Q: A glutamate on a helix of the target, a DUF2726 domain-containing protein from Alphaproteobacteria, meets both CDR1 and CDR2 of a nanobody binder.

The target is: MNKSETRVFAALERAVSEESPRWRVMAQVSLGEILASPNEEAYRAINSKRVDFLLIDEAGMPLHAIEYQGAGHHQGSAAARDAVKREALRRAEIGYIEVMPGDTPSELKGLITKLVAKQKNGSILPA

The starting nanobody, numbered sequentially along its chain, is: DVQLVESGGGLVQPGGSLRLSCAASESILRGYLMAWYRQGPGEQRELVAVINSSGNTNYADSVKGRFTISRDNAKNMVYLLMSNLRPEDTAVYYCNRVGYRPWGQGTQVTVSS

Predicted structure:
């Protein structure tokens, strides 16, 4: 992780500890680690794709992927790759959330509070 | 079918240590995000430790500094080293991949004086 991502990770960990202490946050998670694949070839195709952070609920279900969006992120192949990640996560019913360089720890805590409230109103099903 | 077999539980005194083991039946699980969970009497199952394929970890606050999750991908094994055990750690412990619903039988850990 770069310096900015490390700062965001620490803020997310703190926010989760405060707002939903039974949730977990993981860094640098490949899609192959959390998505079902119909075969080994499909697994290998998605295992090179990563999300910066993953929120996992108290029951052990992946809830939301969080991406840190640096300057120029939406250029060329980066934008196309983000679309592939978003669709794969959407199909798996995992949220896709973008955070920006200017987001403060307080704003990240507010994000977690919102996600916790939203989760209590929904159900979690196996993949 | 994938099966996960937990072992290493037992009765220990407070302050004691145990090492739990989780054997997976299939190699396809080597690349998955793996976790240890526990369910105490009358409680909901909770995630206590998680490890990804690269060895990055995260822990519940209640076990941080006392429990260590590790994995051996070549042997298709996941471990939980539990130290300085407390009565509140009493539970059935389960190993599973994150996001997978079928559970093994688990292994009982009882911390009692």
């Amino acid at each position: 992780m770069n310096k900015s991502e490390t700062r965001v990770f620490a803020a997310l960990e703190r926010a989760v500890s405060e707002e939903s202490p039974r949730w977990r946050v993981m860094a640098q998670v490949s899609l192959g680690e959390i998505l079902a694949s119909p075969n080994e070839e499909a697994y290998r195709a998605i295992n090179s794709k990563r999300v910066d952070f993953l929120l996992i609920d108290e029951a052990g279900m992946p809830l939301h992927a969080i991406e840190y969006q640096g300057a120029g992120h939406h250029q060329g192949s980066a934008a196309a790759r983000d679309a592939v990640k978003r669709e794969a996560l959407r199909r798996a019913e995992i949220g896709y959330i973008e955070v920006m360089p200017g987001d403060t720890p307080s704003e990240l805590k507010g994000l977690i509070t919102k996600l916790v409230a939203k989760q209590k109103n929904g159900s979690i099903l196996p993949a | 079918d994938v099966q996960l077999v937990e072992s290493g539980g037992g009765l220990v005194q407070p302050g004691g240590s145990l090492r739990l083991s989780c054997a997976a039946s299939e190699s396809i699980l080597r690349g998955y995000l793996m976790a240890w969970y526990r369910q105490g009497p009358g409680e909901q199952r909770e995630l206590v430790a998680v490890i990804n394929s690269s060895g990055n970890t995260n822990y519940a606050d209640s076990v941080k500094g006392r429990f260590t999750i590790s994995r051996d991908n070549a042997k298709n094994m996941v471990y939980l080293l539990m130290s300085n055990l407390r009565p509140e750690d009493t539970a059935v412990y389960y190993c599973n991949r994150v996001g997978y619903r079928p559970w093994g039988q688990g292994t009982q850990v009882t911390v009692s004086s």

How do they fit together?

A: That glutamate, E33, contacts binder Y32, L33, N52 and S53. CDR2 also lies along the target's R24–M26 strand, while CDR3 reaches target I56, G60 and P62. All structures and outcomes here are computed, with no experiment behind them. Replacements are always in the binder, and each trial is compared with the incumbent, the best design so far.

Q: What's the predicted binding verdict on L33M with T57G?

A: Indifferent: no real change, so the starting design stays. In CDR1, M33 gives up leucine's contact with target I34 and backbone hydrogen bond to E33, but reaches L54, perhaps an even trade. Binder T57 only grazes the target, leaving glycine little to lose.

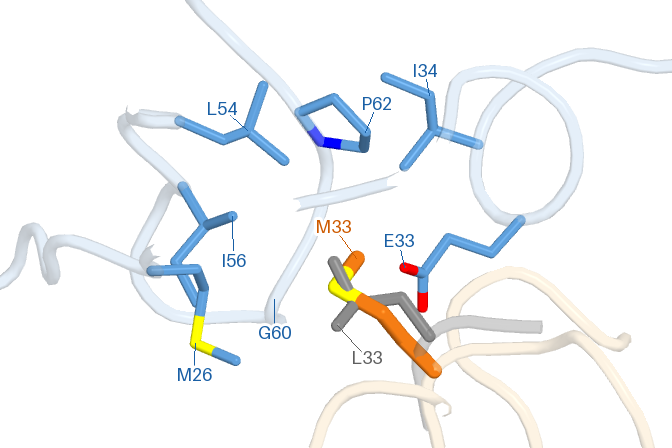
L33M near target M26, E33, I34 and L54, with the old side chain gray, the new one orange and target residues blue. Here and below, any dashes link polar atoms that lie close in one sampled model; only those that persist from model to model count as bonds in the text.

Q: Do S54W and N58E leave the binder better or worse off than the incumbent?

A: Far worse in prediction, with no reliable pose. In CDR2, N58 hydrogen-bonds to target E13 and the V25 backbone. Glutamate cannot donate such bonds and might repel E13, though the bulky tryptophan could also be responsible.

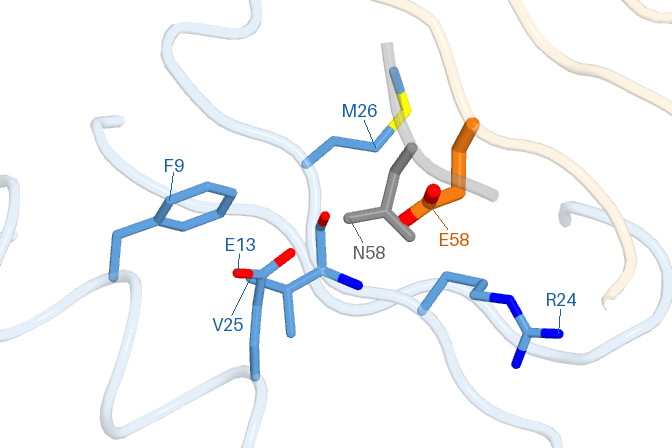
N58E with target E13, R24, V25 and M26.

Q: Do L29S and N52G reduce affinity?

A: No, predicted affinity increases, and both are carried forward. Binder position 29 has no lasting target contact either way, and G52 loses asparagine's packing and its bond to the target's Q28 backbone. Binder R30 gains a salt bridge to target E40, which may compensate, but neither replacement can be credited alone.

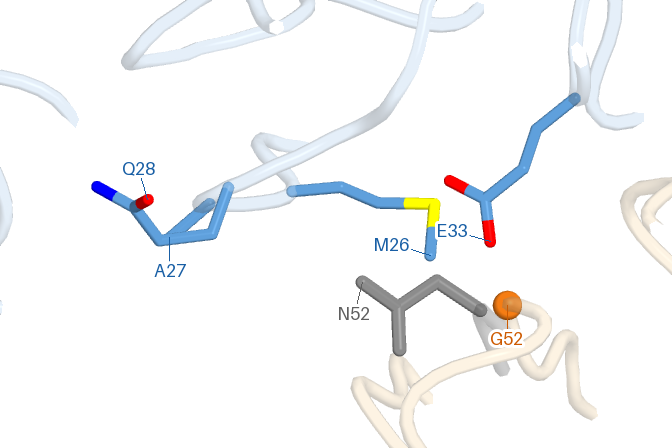
N52G with target M26, A27, Q28 and E33.

Q: What's the expected effect of S54R with G99R?

A: Negative. In CDR3, R99 reaches target I34, M61 and P62, where glycine only brushes M61. However, R54 sits near the like-charged target R50, and binder V98 loses its packing on G60 and M61. Those costs may outweigh the new contacts.

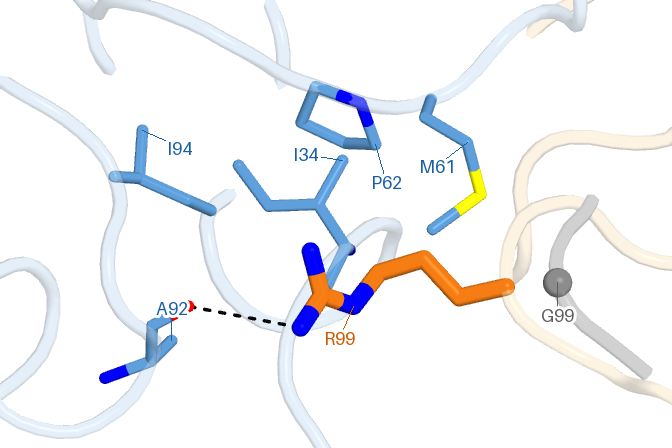
G99R with target I34, M61 and P62.

Q: What's the verdict on G52W with T57L?

A: Unfavorable: much weaker predicted binding, and no dependable pose. Both original CDR2 residues lie lightly against target M26. Enlarging them together may overcrowd that surface.

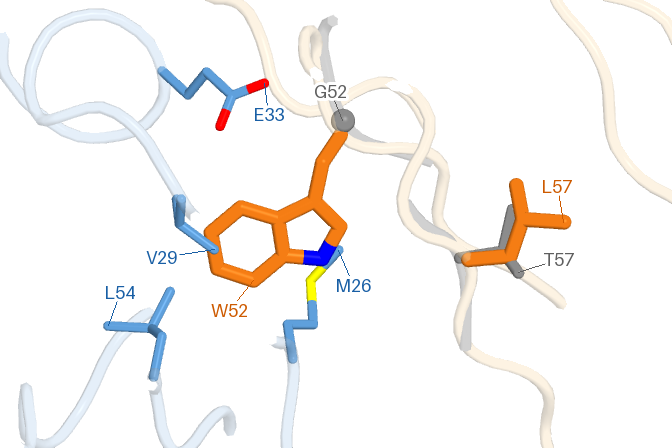
G52W and T57L laid onto the earlier design's pose, near target M26, V29 and E33.

Q: Is the binder better or worse with V98T and G99P?

A: Much worse, as modelled. V98 packs against target G60 and M61, whereas the more polar threonine makes only glancing contact. P99 has no steady partner, and its ring may restrict the shape of CDR3.

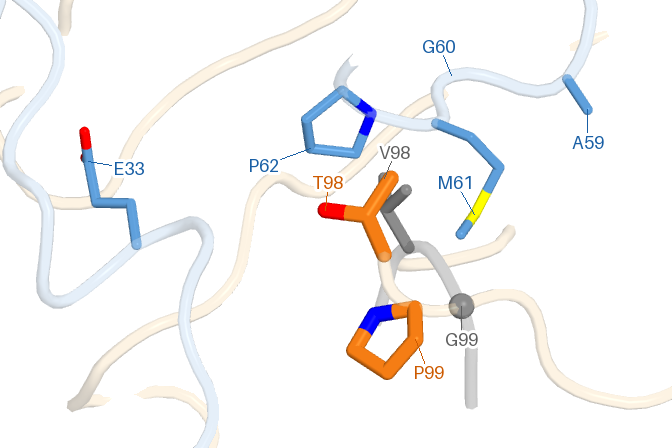
V98T and G99P with target G60, M61 and P62.

Q: Does affinity fall with Y32V and Y59Q?

A: Yes, it is predicted to decrease. Valine hardly reaches target E33, on which the tyrosine ring rests, and neighboring binder L33 loses its backbone bond there. Q59 also drops the backbone bond to target R24, so either side could contribute.

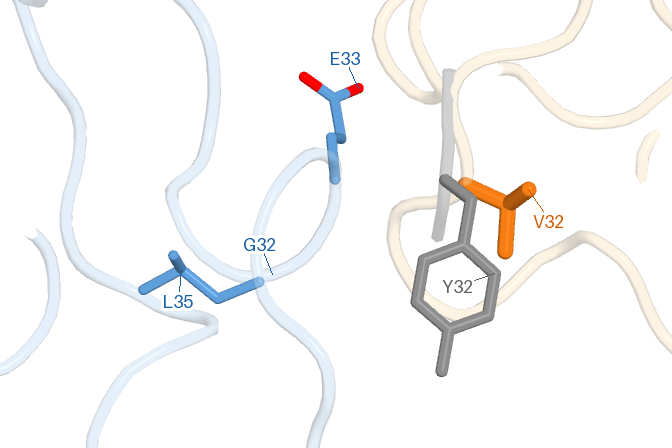
Y32V with target G32, E33 and L35.

Q: What's the effect of G52N with V98I?

A: Positive in prediction, and this becomes the incumbent. The restored N52 packs on target E33. Isoleucine, a carbon larger than valine, trades target M61 for I56 and P62 while keeping G60. It plausibly fills this nonpolar patch better, though its share of the gain is unknown.

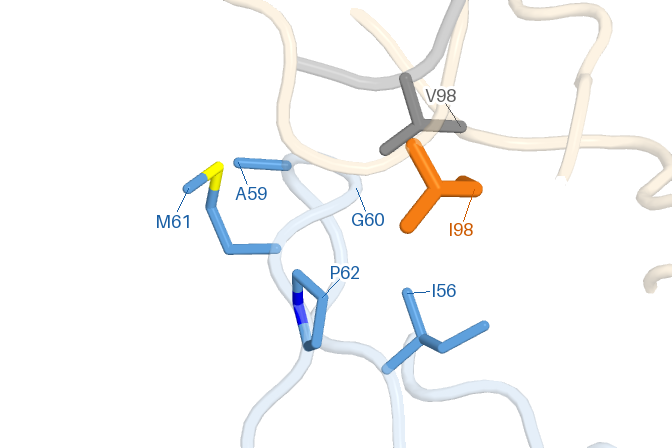
V98I with target I56, G60, M61 and P62.

Q: What's the verdict on S54G with Y59S?

A: Indifferent: predicted binding hardly moves, and the incumbent stands. Binder position 54 just skims target E33 either way. S59 keeps the bond to target R24, which uses the binder's backbone and so needs no aromatic ring.

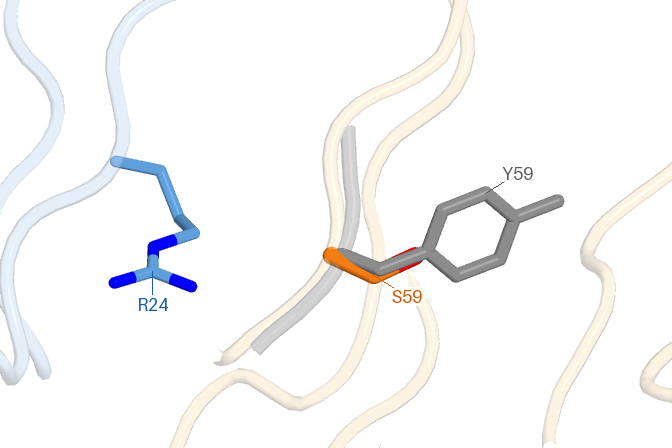
Y59S with target R24.

Q: Do Y32G and L33Y leave binding better or worse?

A: Far worse by prediction, with no credible pose. Glycine removes the ring lying on target E33, while tyrosine may be too large for leucine's place against target V29, E33 and I34.

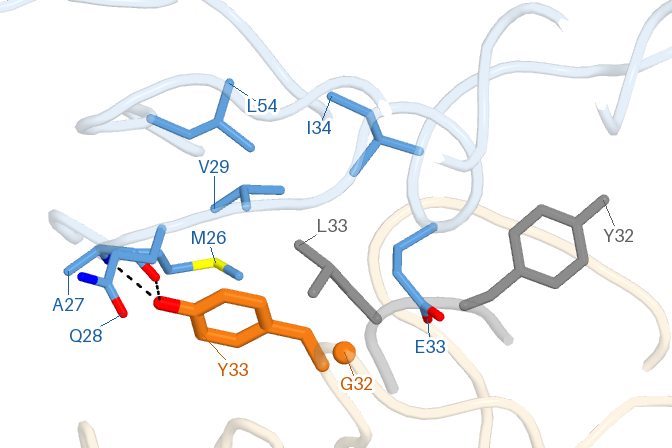
L33Y and Y32G with target V29, E33 and I34.

Q: Do G31R and S53T reduce affinity?

A: No, computed affinity rises, and both join the incumbent. Where glycine only skirts the target, R31 forms a salt bridge with E40 and packs on Y43, suiting arginine's charged tip and long stem. T53 preserves serine's hydrogen bonds to target E33. Binder N52 and N56 also gain bonds to the target backbone, so the benefit may be shared.

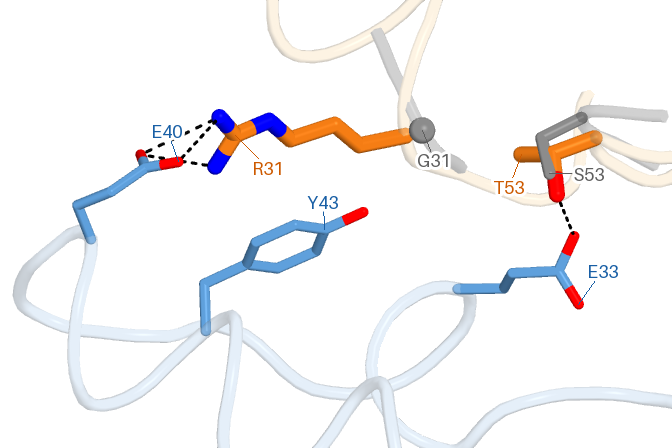
G31R and S53T with target E33, E40 and Y43.

Q: What's the effect of R31G with S54R?

A: Neutral in prediction, so neither is kept. G31 gives up target E40 and Y43, while R54 bonds to the target's Q28 backbone and packs on R50 despite their like charges. The changes may cancel, or R31 may matter less than its contacts suggest.

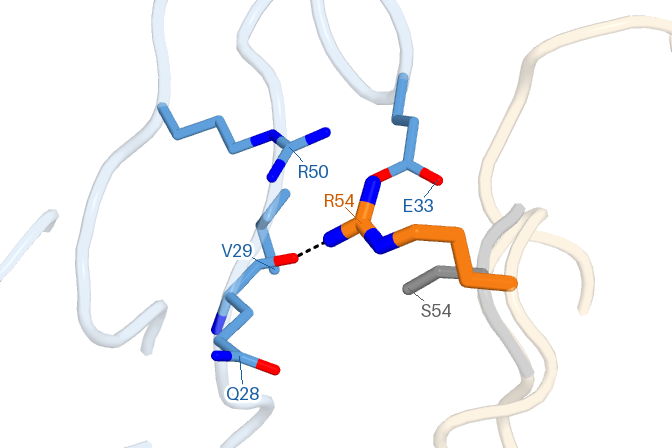
S54R with target Q28, E33 and R50.

Q: What's the verdict on N52L with S54T?

A: Unfavorable: far weaker predicted binding. Leucine still touches target M26 but cannot make asparagine's hydrogen bonds to the A27 and Q28 backbone. Binder N56 and N58 lose their bonds too, suggesting a wider CDR2 disturbance. T54 remains as marginal as serine.

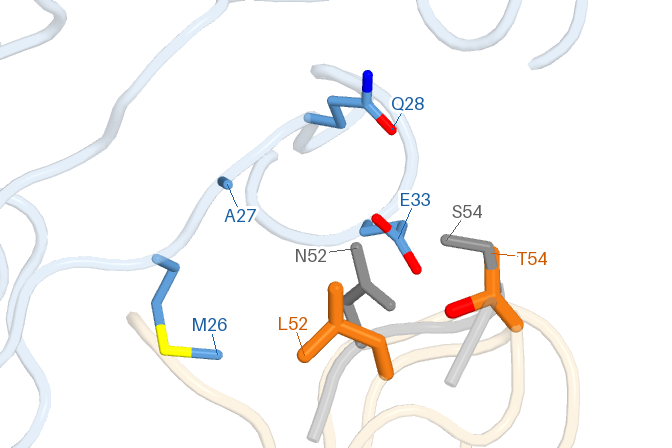
N52L and S54T with target M26, A27, Q28 and E33.

Q: Is the binder better or worse with R31Y and G99A?

A: Far worse, the prediction says, and its placement is uncertain. Tyrosine cannot form a salt bridge with target E40. Alanine might disturb the backbone bond between binder G99 and target G60, but without a trustworthy pose the cause stays open.

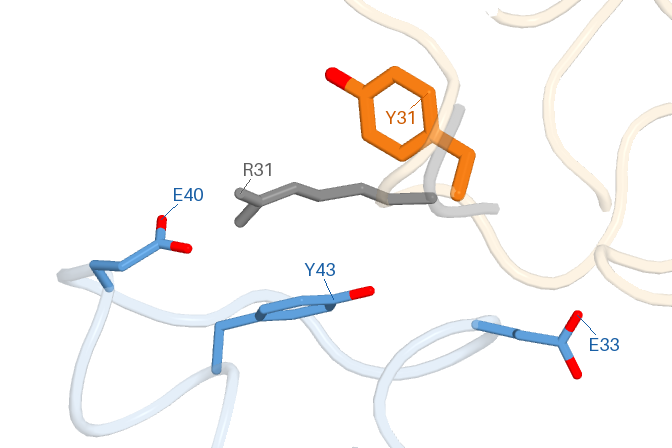
R31Y laid onto the earlier design's pose, near target E33, E40 and Y43.

Q: Do R31F and L33N lower affinity?

A: Yes, predicted affinity drops sharply, again with no convincing pose. Phenylalanine removes the charge facing target E40, and asparagine puts a polar group where leucine packs on target I34. Since glycine at 31 is tolerated, lost charge alone seems an incomplete explanation.

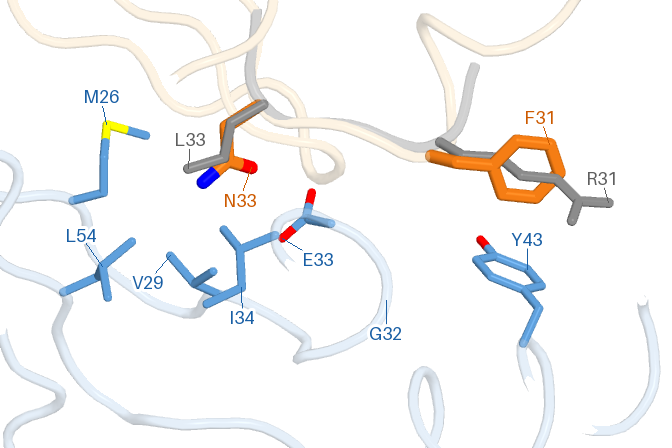
L33N and R31F laid onto the earlier design's pose, near target E33, I34 and Y43.

Q: What's the effect of Y32E with V50K?

A: Strongly negative in prediction, with no settled pose. Binder Y32 rests on target E33, and binder V50 on target R24 and M26. Each replacement would bring like charges together, a plausible cause.

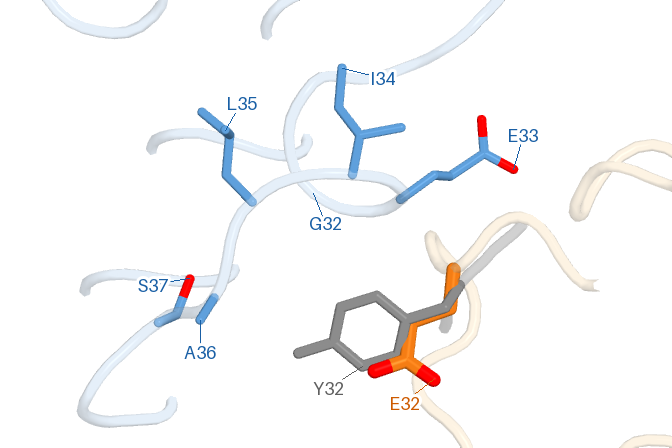
Y32E laid onto the earlier design's pose, near target G32, E33 and I34.

Q: What's the verdict on N52T with G99R?

A: Unfavorable: weaker modelled binding. R99 keeps the backbone bond to target G60 and adds contacts with M61, P62 and A92. The shorter T52 loses the bonds to target A27 and Q28. That may be the cost, although this is also the second setback involving R99.

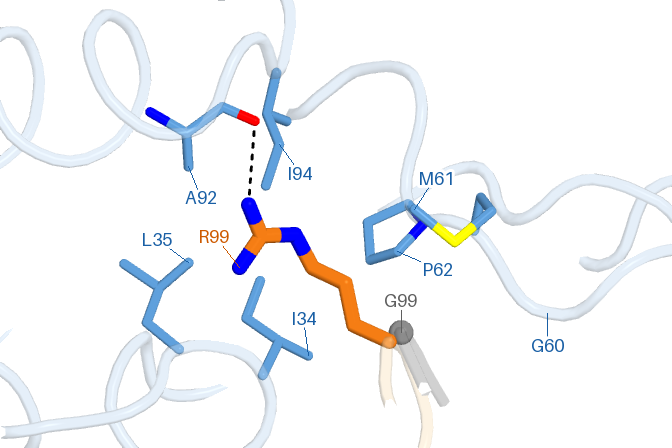
G99R with target G60, M61, P62 and A92.

Q: Do Y32P and R101M leave binding better or worse?

A: Worse, as computed. Proline scarcely meets target E33, and binder R31 loses target E40 and Y43, suggesting a reshaped CDR1. In CDR3, methionine gives up only a faint contact with target M61.

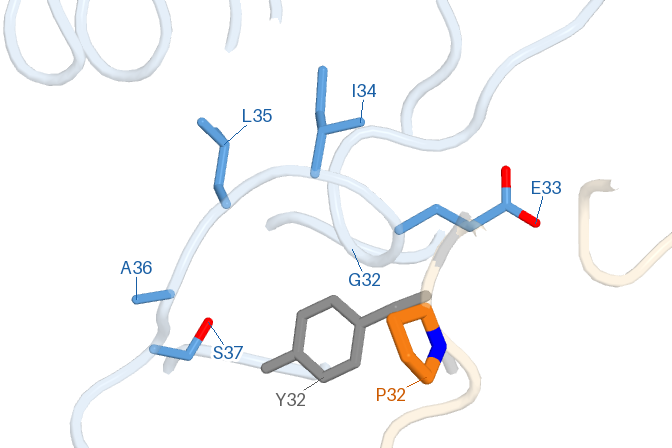
Y32P with target G32, E33 and I34.

Q: Do L33Q and N58L reduce affinity?

A: Yes, predicted affinity falls steeply. Q33 keeps leucine's contacts and adds a hydrogen bond to target E33, though burying its amide may be costly. L58 loses the bonds to target E13 and V25, and binder V50 and N52 come off target M26, suggesting that CDR2 loosens.

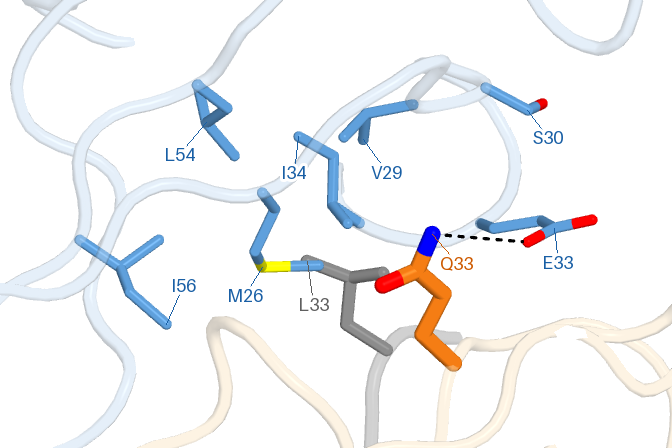
L33Q with target M26, E33 and I34.

Q: Which design is best overall?

A: The incumbent formed by G31R and S53T, which also carries L29S and V98I, with N52 restored. It is predicted to bind far better than the start, through a confidently modelled interface.

Its sequence is: DVQLVESGGGLVQPGGSLRLSCAASESISRRYLMAWYRQGPGEQRELVAVINTSGNTNYADSVKGRFTISRDNAKNMVYLLMSNLRPEDTAVYYCNRIGYRPWGQGTQVTVSS

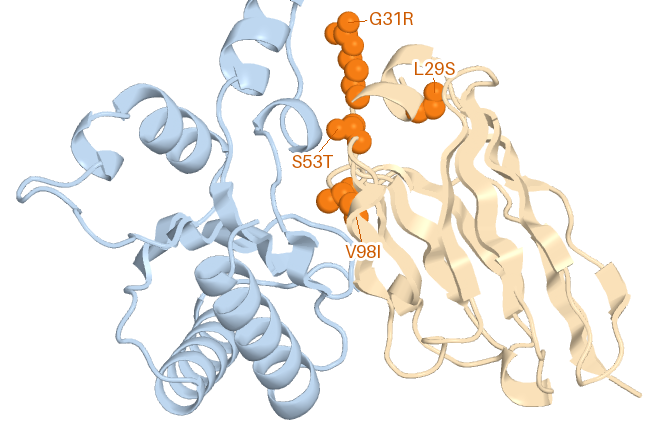
The final complex, with the target pale blue, the binder pale orange and side chains differing from the start as orange spheres.

Q: What does this target want from a binder?

A: The predictions favor surrounding target E33 with an aromatic ring at binder 32, a flexible hydrophobic residue such as leucine at 33, and a small hydroxyl side chain at 53. Arginine at 31 suits target E40 and Y43, though it seems dispensable in some combinations.

Along the target's strand, they favor valine at binder 50 and asparagines at 52 and 58, whose amides bond to exposed backbone. Glycine is also tolerated at 52. In CDR3, they favor isoleucine at 98 against target I56 and P62, followed by glycine at 99. Binder positions 54, 57 and 59 can accept smaller residues.

The predictions disfavor acids facing target E13 or E33, lysine beside target R24, aromatics at binder 31, polar residues or tyrosine at 33, and large hydrophobic groups at 52. Because every replacement comes paired with another, these preferences remain inferences.